The target is aminodeoxychorismate synthase component I from Ignatzschineria, part of an enzyme that helps bacteria make a precursor of folate. The site on it consists mostly of loops, with some helix and strand, and mixes hydrophobic patches with charged side chains.

Target sequence: MKFLDQSSAIALMNQLGSERTPFLFIASFDTTKNIVVPLDEIDPLKIAYDFHGQYDNIADFKETYRFNNGHDYQNIVPIWQIMPPSFSNYQHAFSPLMAALKAKESHLANLTFPTSVKCNLTLPEIFARTTAKYRIFLKDHFCSFSPETFVTIHDGVIATYPMKGTINAALPDAEKQLLENPKELDEHETVAEEAVRDIALVAENAHIRQFRYVDRVERGDGAILQTSSIIEGTLPANFHEQIGDILYRLLPAGSITGSPKQATTEILKQLETYDRGFYSGVAGIYDGQNLDSAVLIRYLEKERRTNLSAAIRAETAEKKPAVSLMQDQEILFHYTFKSGGGITAMSQAESEYDELIEKIYLPIS

The starting design was a 77-residue minibinder that met this site with two helices: SLAAQINYMRRQIGDLRSELDTSQENLRNIAEAPDADSPEGKAESAEEKAWEAALKSEIGVLKTLLALLQEEYRASQ

Co-folded model of the target and the binder:
Amino acid sequence: MKFLDQSSAIALMNQLGSERTPFLFIASFDTTKNIVVPLDEIDPLKIAYDFHGQYDNIADFKETYRFNNGHDYQNIVPIWQIMPPSFSNYQHAFSPLMAALKAKESHLANLTFPTSVKCNLTLPEIFARTTAKYRIFLKDHFCSFSPETFVTIHDGVIATYPMKGTINAALPDAEKQLLENPKELDEHETVAEEAVRDIALVAENAHIRQFRYVDRVERGDGAILQTSSIIEGTLPANFHEQIGDILYRLLPAGSITGSPKQATTEILKQLETYDRGFYSGVAGIYDGQNLDSAVLIRYLEKERRTNLSAAIRAETAEKKPAVSLMQDQEILFHYTFKSGGGITAMSQAESEYDELIEKIYLPIS
Amino acid sequence: SLAAQINYMRRQIGDLRSELDTSQENLRNIAEAPDADSPEGKAESAEEKAWEAALKSEIGVLKTLLALLQEEYRASQ
Repeated sequence: MKFLDQSSAIALMNQLGSERTPFLFIASFDTTKNIVVPLDEIDPLKIAYDFHGQYDNIADFKETYRFNNGHDYQNIVPIWQIMPPSFSNYQHAFSPLMAALKAKESHLANLTFPTSVKCNLTLPEIFARTTAKYRIFLKDHFCSFSPETFVTIHDGVIATYPMKGTINAALPDAEKQLLENPKELDEHETVAEEAVRDIALVAENAHIRQFRYVDRVERGDGAILQTSSIIEGTLPANFHEQIGDILYRLLPAGSITGSPKQATTEILKQLETYDRGFYSGVAGIYDGQNLDSAVLIRYLEKERRTNLSAAIRAETAEKKPAVSLMQDQEILFHYTFKSGGGITAMSQAESEYDELIEKIYLPIS
Repeated sequence: SLAAQINYMRRQIGDLRSELDTSQENLRNIAEAPDADSPEGKAESAEEKAWEAALKSEIGVLKTLLALLQEEYRASQ
């Protein structure tokens, strides 16, 4: 798999857009690693995607994978072992961030961390057994199971859908409590107005088309209510030949950085001691007329590392019986789960840390 | 069971062979790139060659472990 730099990715996207050729794109968080591939050239063992059933190659992925793999992975009972950051390590980033927030250098920052994970499934097997609004698989790199749209383009209208505010649907008068909370209203309005400014970078008549509508989301542990807005703008008639320029001008996505976007991004670069890579990037499909895209969150990355311990290697060199292998779970596949949480000046480190830990989960069926 | 562990080991080896194929494709692409002879291209090639070697080593160890598991399985039949 060959990665393009930003200028090459933009140029290829613009060329394909001018030809109305359907393509998939993937951009890393810092836009230094990019993929742009016509849909009819995608190898489903290398790239698989499922955009809420509208754009997918899942049937081809499953057929080709089963043919090349030869095993039925669906009966494997998943093992999912996390080694999260310690609370002390969390505080090393949280405390300076809180100082910056109280100094009003930022109002909201999405502070993120890597978590080591051991699992007995390969990355394509995890992809096949986990569902989401947006699923994307890049062989030997990552899976993302994103609930979050980046932008859509329909008939020359670009849109984004910022979400801010949730409540347990089972609470008395839940919708009223959510809608009438002054803090939630203020925070949502701030996020919506920033989204308008972002859309205005690439479109005319950027505006809030619908403000703070309520959705009910069914979950295994009960339903939640959430509030979202629709921000729209009108693209120029020649947007197809500029599609790369348009999309890259909007990066990074505001939801995975914070507010104000530029200042918050600079703060996070100093505080996050790891490389986000493709985590918090975007992936999308241009179908020759329209576009749908996702922010790469709920994200599992394959590590370039050997899986075998020194003990297992030593026993193997001595050709001993495989007793240590049966007792040692170090033969599990190693991954990094990347995740974060929104931090404000009112946030508490312990509660935000607990929420981070709860997010380190994929509903593998 | 030994049969389950043998199957699990085969899945591990299969996954690593697939990753080795990708690493070898990357080496070809690096060698064919316009900047292959630059310091950056040479550094990228060296890093990928080290990864290819690590994959080959791990596959070799896993094949030996698989052979040991299969011998134990046959002895238990």

All structures and binding effects described here are model predictions, and experiments might show otherwise. Each mutant was built on, and compared with, the current lead, initially the starting design.

The first mutant combined R11N and S57Y. On the binder's first helix, Arg11 touched target Ile76, hydrogen-bonded to the Asn120 backbone and formed a salt bridge with Glu125. On the second helix, Ser57 hydrogen-bonded to target Arg313. The pair was predicted to be severely damaging. No reliable binding pose emerged, and neither edit could be singled out.

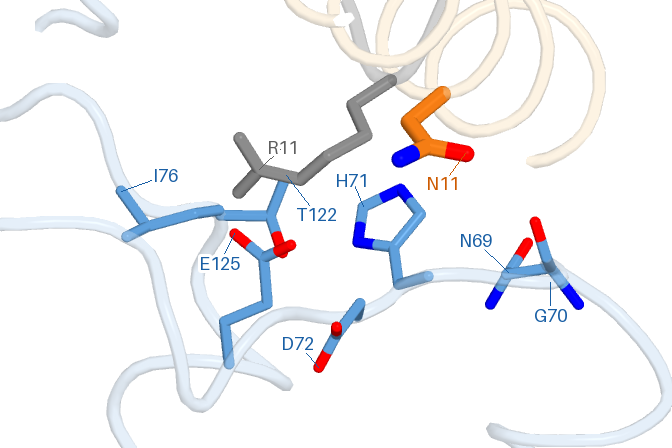
R11N near target Ile76, Thr122 and Glu125, with the old side chain gray, the new one orange and target residues blue. These views use one predicted model apiece and draw its polar contacts as dashes; some don't hold up in repeat predictions, and the text doesn't count them.

Y8M replaced a tyrosine that rested against target Asn120 and Ile331 and hydrogen-bonded to the latter's backbone. This mutant came out ahead in the prediction and became the current lead. Methionine gave up the hydrogen bond but kept both neighbors and also reached target Phe333, suggesting that a flexible, nonpolar chain fitted this patch better.

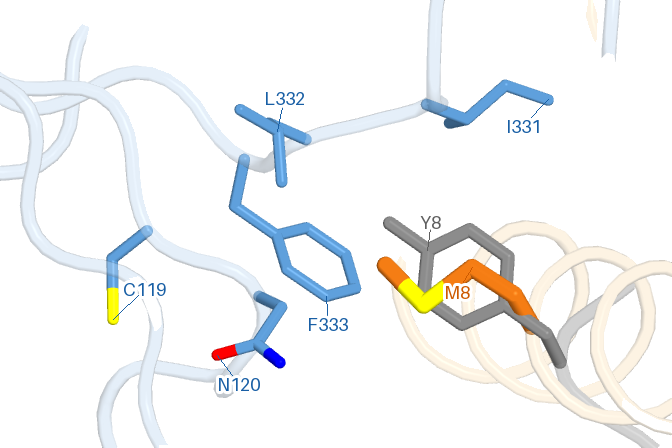
Y8M beside target Asn120, Ile331 and Phe333.

E19R reversed the charge of a glutamate that paired with target Lys302 but also lay near the negative Asp140. It underperformed badly in silico. Arginine hydrogen-bonded to the target's Glu303 backbone, yet brought positive charge against Lys302, and contacts loosened on both binder helices. Repulsion was the likely cause.

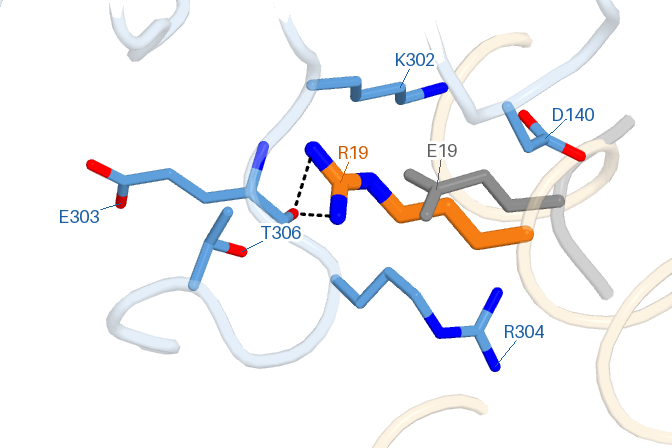
E19R among target Asp140, Lys302 and Glu303.

Next came S57W with L65M. Binder Ser57 had bonded to target Arg313, while Leu65 leaned on target Thr316 and Met326. The combination was predicted to destabilize the complex. Tryptophan found no steady partner, and methionine exchanged target Thr316 for Ile312. Either the missing hydrogen bond or the shifted packing could have been responsible.

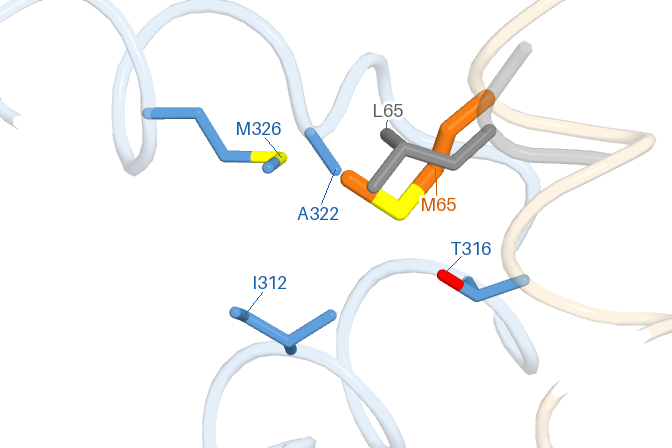
L65M with target Ile312, Thr316 and Met326.

Another mutant joined E19I, removing the salt bridge to target Lys302, with V61H, replacing a valine nestled against target Leu308, Arg313 and Thr316. It came out far behind in the prediction. The binder could not be placed with confidence, leaving no contacts to explain why.

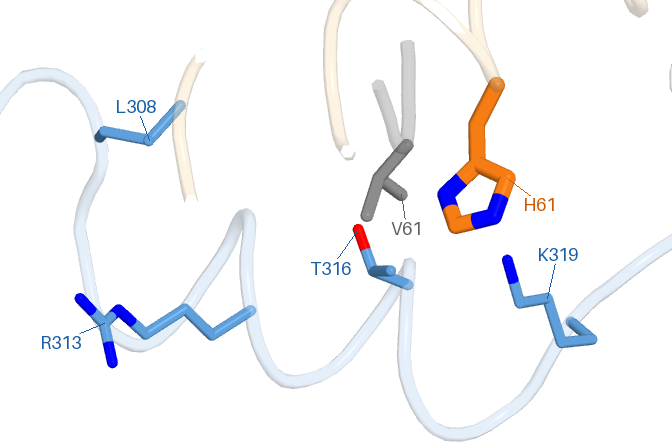
V61H near target Leu308, Arg313 and Thr316.

Q12V and E19Q changed a glutamine lying on target Ile331 and Phe333, and the glutamate between target Asp140 and Lys302. Together they were predicted to be advantageous, and both entered the current lead. Valine kept the two hydrophobic contacts, while binder Gln19 only grazed its neighbors. Binder Met8 traded target Asn120 and Phe333 for Glu330. A better nonpolar match may have helped, as may relief from Asp140's repulsion, but neither edit was tested alone.

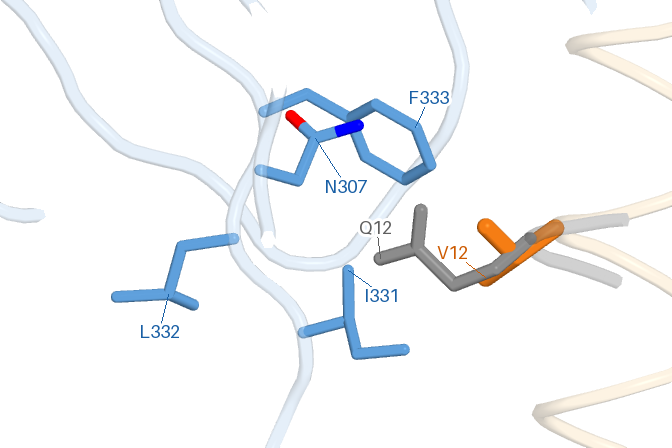
Q12V beside target Ile331 and Phe333.

E72D shortened a glutamate that touched target Ala322 and Val323 and hydrogen-bonded to both backbones. The edit was predicted to be tolerated, without benefit, and was not kept. Aspartate held only the bond to Ala322, while binder Glu25 gained one to the target's Met1 backbone, perhaps offsetting the loss.

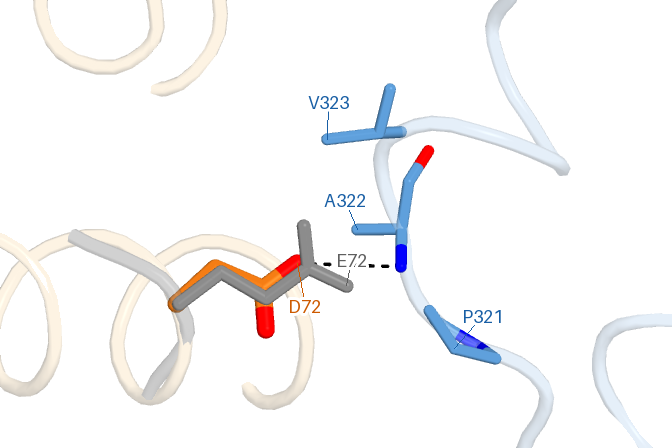
E72D next to target Ala322 and Val323.

L62A trimmed a leucine that sat against target Leu308. The mutant outperformed the current lead in silico and took its place. Alanine hardly reached Leu308, but elsewhere binder Gln5 met target Met326 and binder Ser18 bonded to target Asp140, while some other contacts faded. Less bulk may have let the helices settle differently, though the local contacts did not explain the gain.

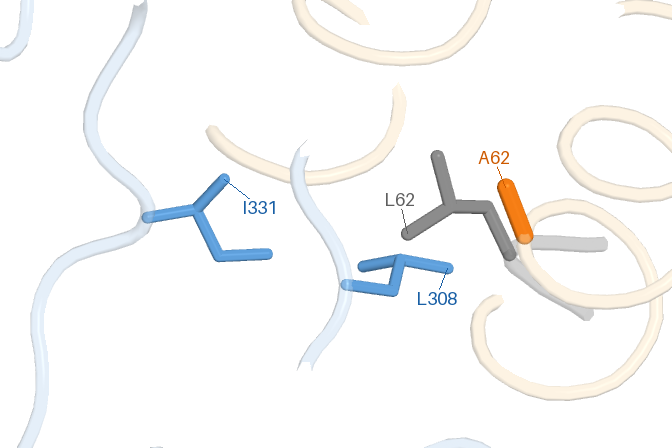
L62A with target Leu308 and Ile331.

M9W put a large ring where methionine had touched target Ile331. The prediction came out about level, so the current lead stood. Tryptophan added target Leu308, but the binder's second helix lost contacts, which may have cancelled any advantage.

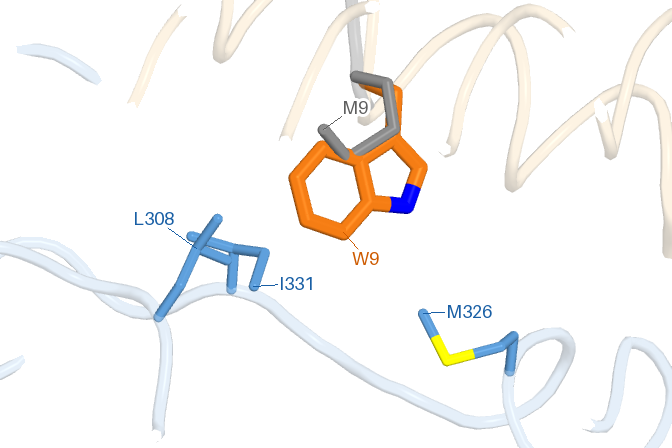
M9W among target Leu308, Met326 and Ile331.

With Q5W, tryptophan replaced a glutamine resting on target Met326. This edit was predicted to be neutral and was set aside. The ring retained Met326 and reached target Gln329, extra contact that apparently added little.

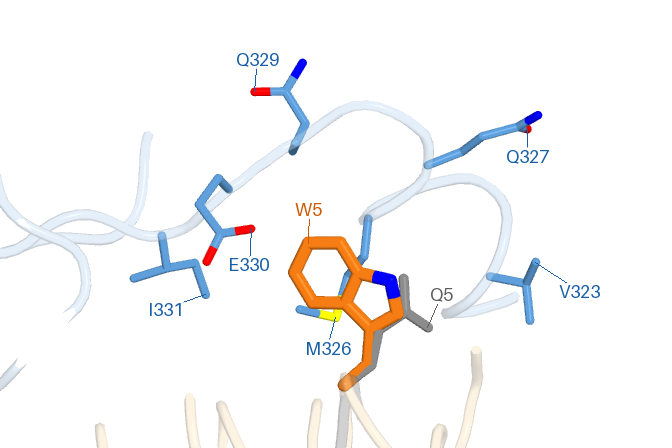
Q5W near target Met326 and Gln329.

V61H then appeared alone, again replacing the valine against target Leu308, Arg313 and Thr316. It roughly matched the current lead in silico and was not adopted. Histidine kept only Arg313, while binder Leu65 picked up Thr316. This hinted that E19I had mattered more in the earlier pairing, although the surrounding design had since changed.

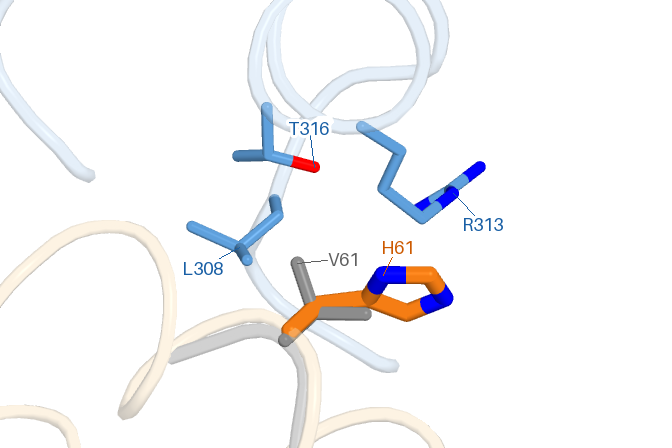
V61H beside target Leu308, Arg313 and Thr316.

S18E swapped out a serine that hydrogen-bonded to target Asp140. The prediction put this mutant behind. Glutamate formed a salt bridge with target Lys139 but lost the serine's bond, and placing an acid near Asp140 probably carried a further cost.

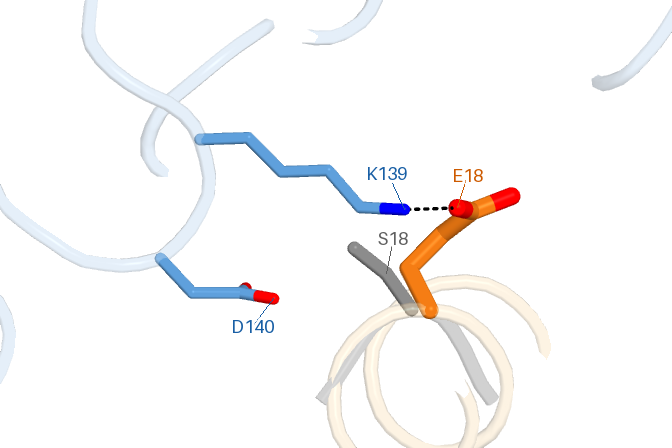
S18E with target Lys139 and Asp140.

E58K altered a glutamate that lay against target Thr306 and Leu308, hydrogen-bonded to the Asn307 and Leu308 backbones and paired with Arg313. It was predicted to destabilize the complex strongly. Of those contacts, lysine kept just the packing against Leu308. The likely reason is that its positive tip can neither accept backbone hydrogen bonds nor attract arginine.

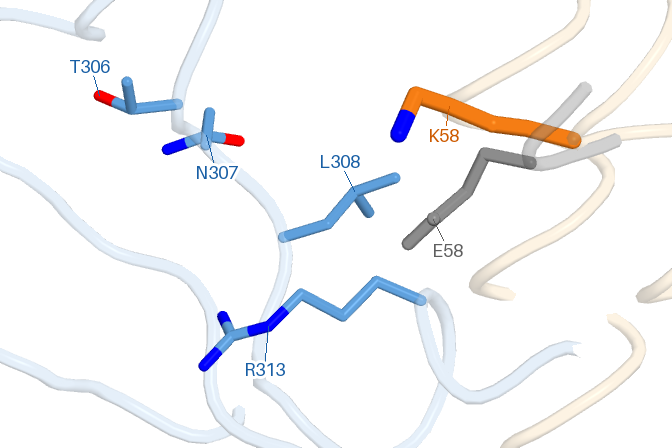
E58K among target Thr306, Asn307, Leu308 and Arg313.

L2I and A62S changed two binder residues that merely brushed target Val323 and Leu308, respectively. The pair was predicted to be tolerated, leaving the current lead in place. Isoleucine made firmer contact with Val323 and serine stayed at the margin, so both changes were probably too peripheral to matter.

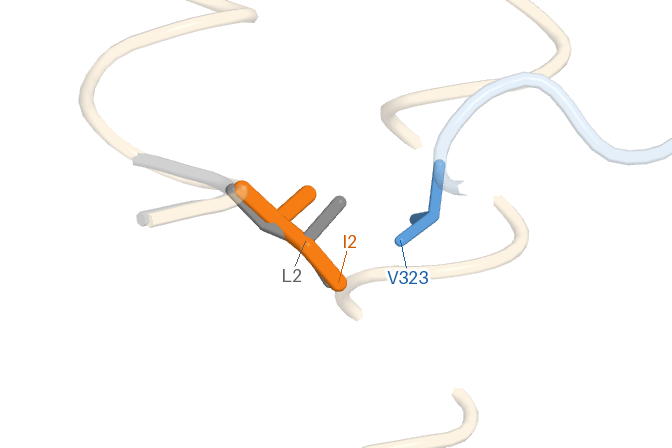
L2I next to target Val323.

E48Q was combined with E58K. Binder Glu48 had formed a salt bridge with target Arg304, and Glu58 had engaged target Arg313 and the nearby loop. This mutant underperformed by a wide margin in silico. Glutamine scarcely reached Arg304, and lysine touched only target Thr306. Given its effect alone, E58K could account for the drop, so the cost of E48Q remained unknown.

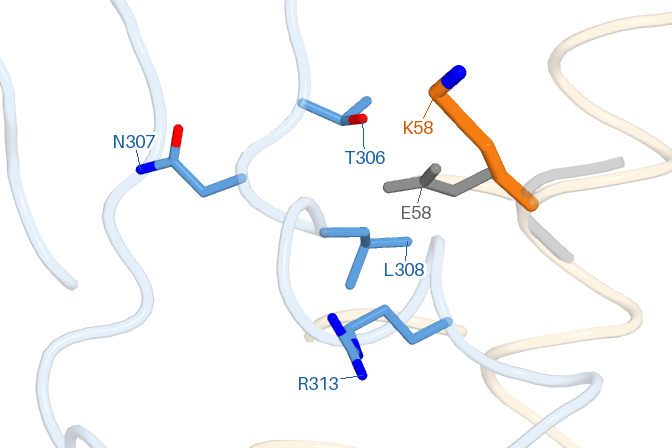
E58K near target Thr306, Leu308 and Arg313.

Q5M and T22R replaced the glutamine on target Met326 and a threonine that touched and hydrogen-bonded to target Asp140. They were predicted to be damaging together. Methionine kept Met326, and arginine bonded to the target's Asp140 backbone and His141, but binder Glu25 lost its salt bridge to target Lys46. The long arginine may have disturbed this end of the interface, though its effect was not isolated.

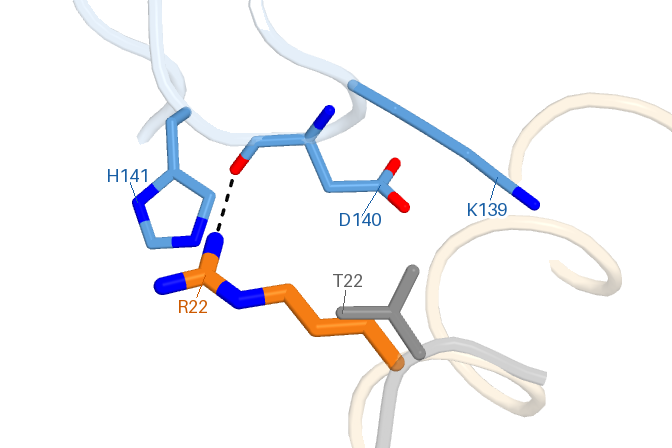
T22R beside target Lys139, Asp140 and His141.

The best design overall carried Y8M, Q12V, E19Q and L62A. It came out far ahead of the start in the prediction, with a confidently modelled interface.

Final sequence: SLAAQINMMRRVIGDLRSQLDTSQENLRNIAEAPDADSPEGKAESAEEKAWEAALKSEIGVAKTLLALLQEEYRASQ

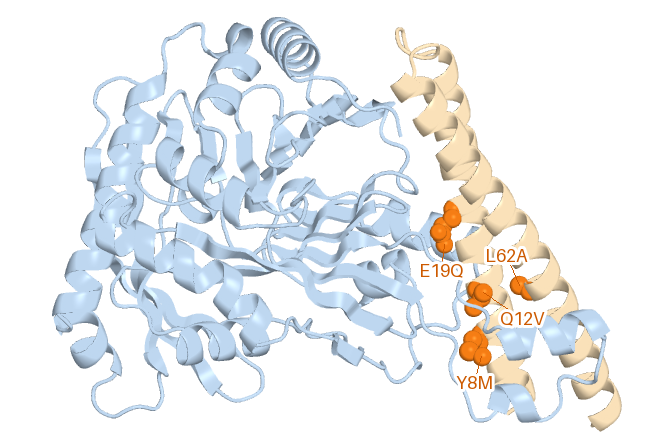
The final complex, with the target pale blue, the binder pale orange and side chains that differ from the start as orange spheres.

For this target, the predictions favor nonpolar side chains on the binder's first helix facing target Ile331 and Phe333: methionine at position 8 and valine at 12, the latter tested only alongside a neutral glutamine at 19. Near target Asp140, they favor small hydrogen-bonding residues, with serine at binder position 18 and probably threonine at 22. On the second helix, the clearest preference is for glutamate at 58, which engages both target Arg313 and the loop backbone, while a small residue suits 62. Binder Arg11, Asp15, Glu25 and Glu48 supply further modelled salt bridges, though none was changed alone.

The predictions argue against positive charge at binder positions 19 and 58 and against glutamate at 18, and they offer no reward for tryptophan at 5 or 9. They favor matching the local charge and shape over simply adding contacts.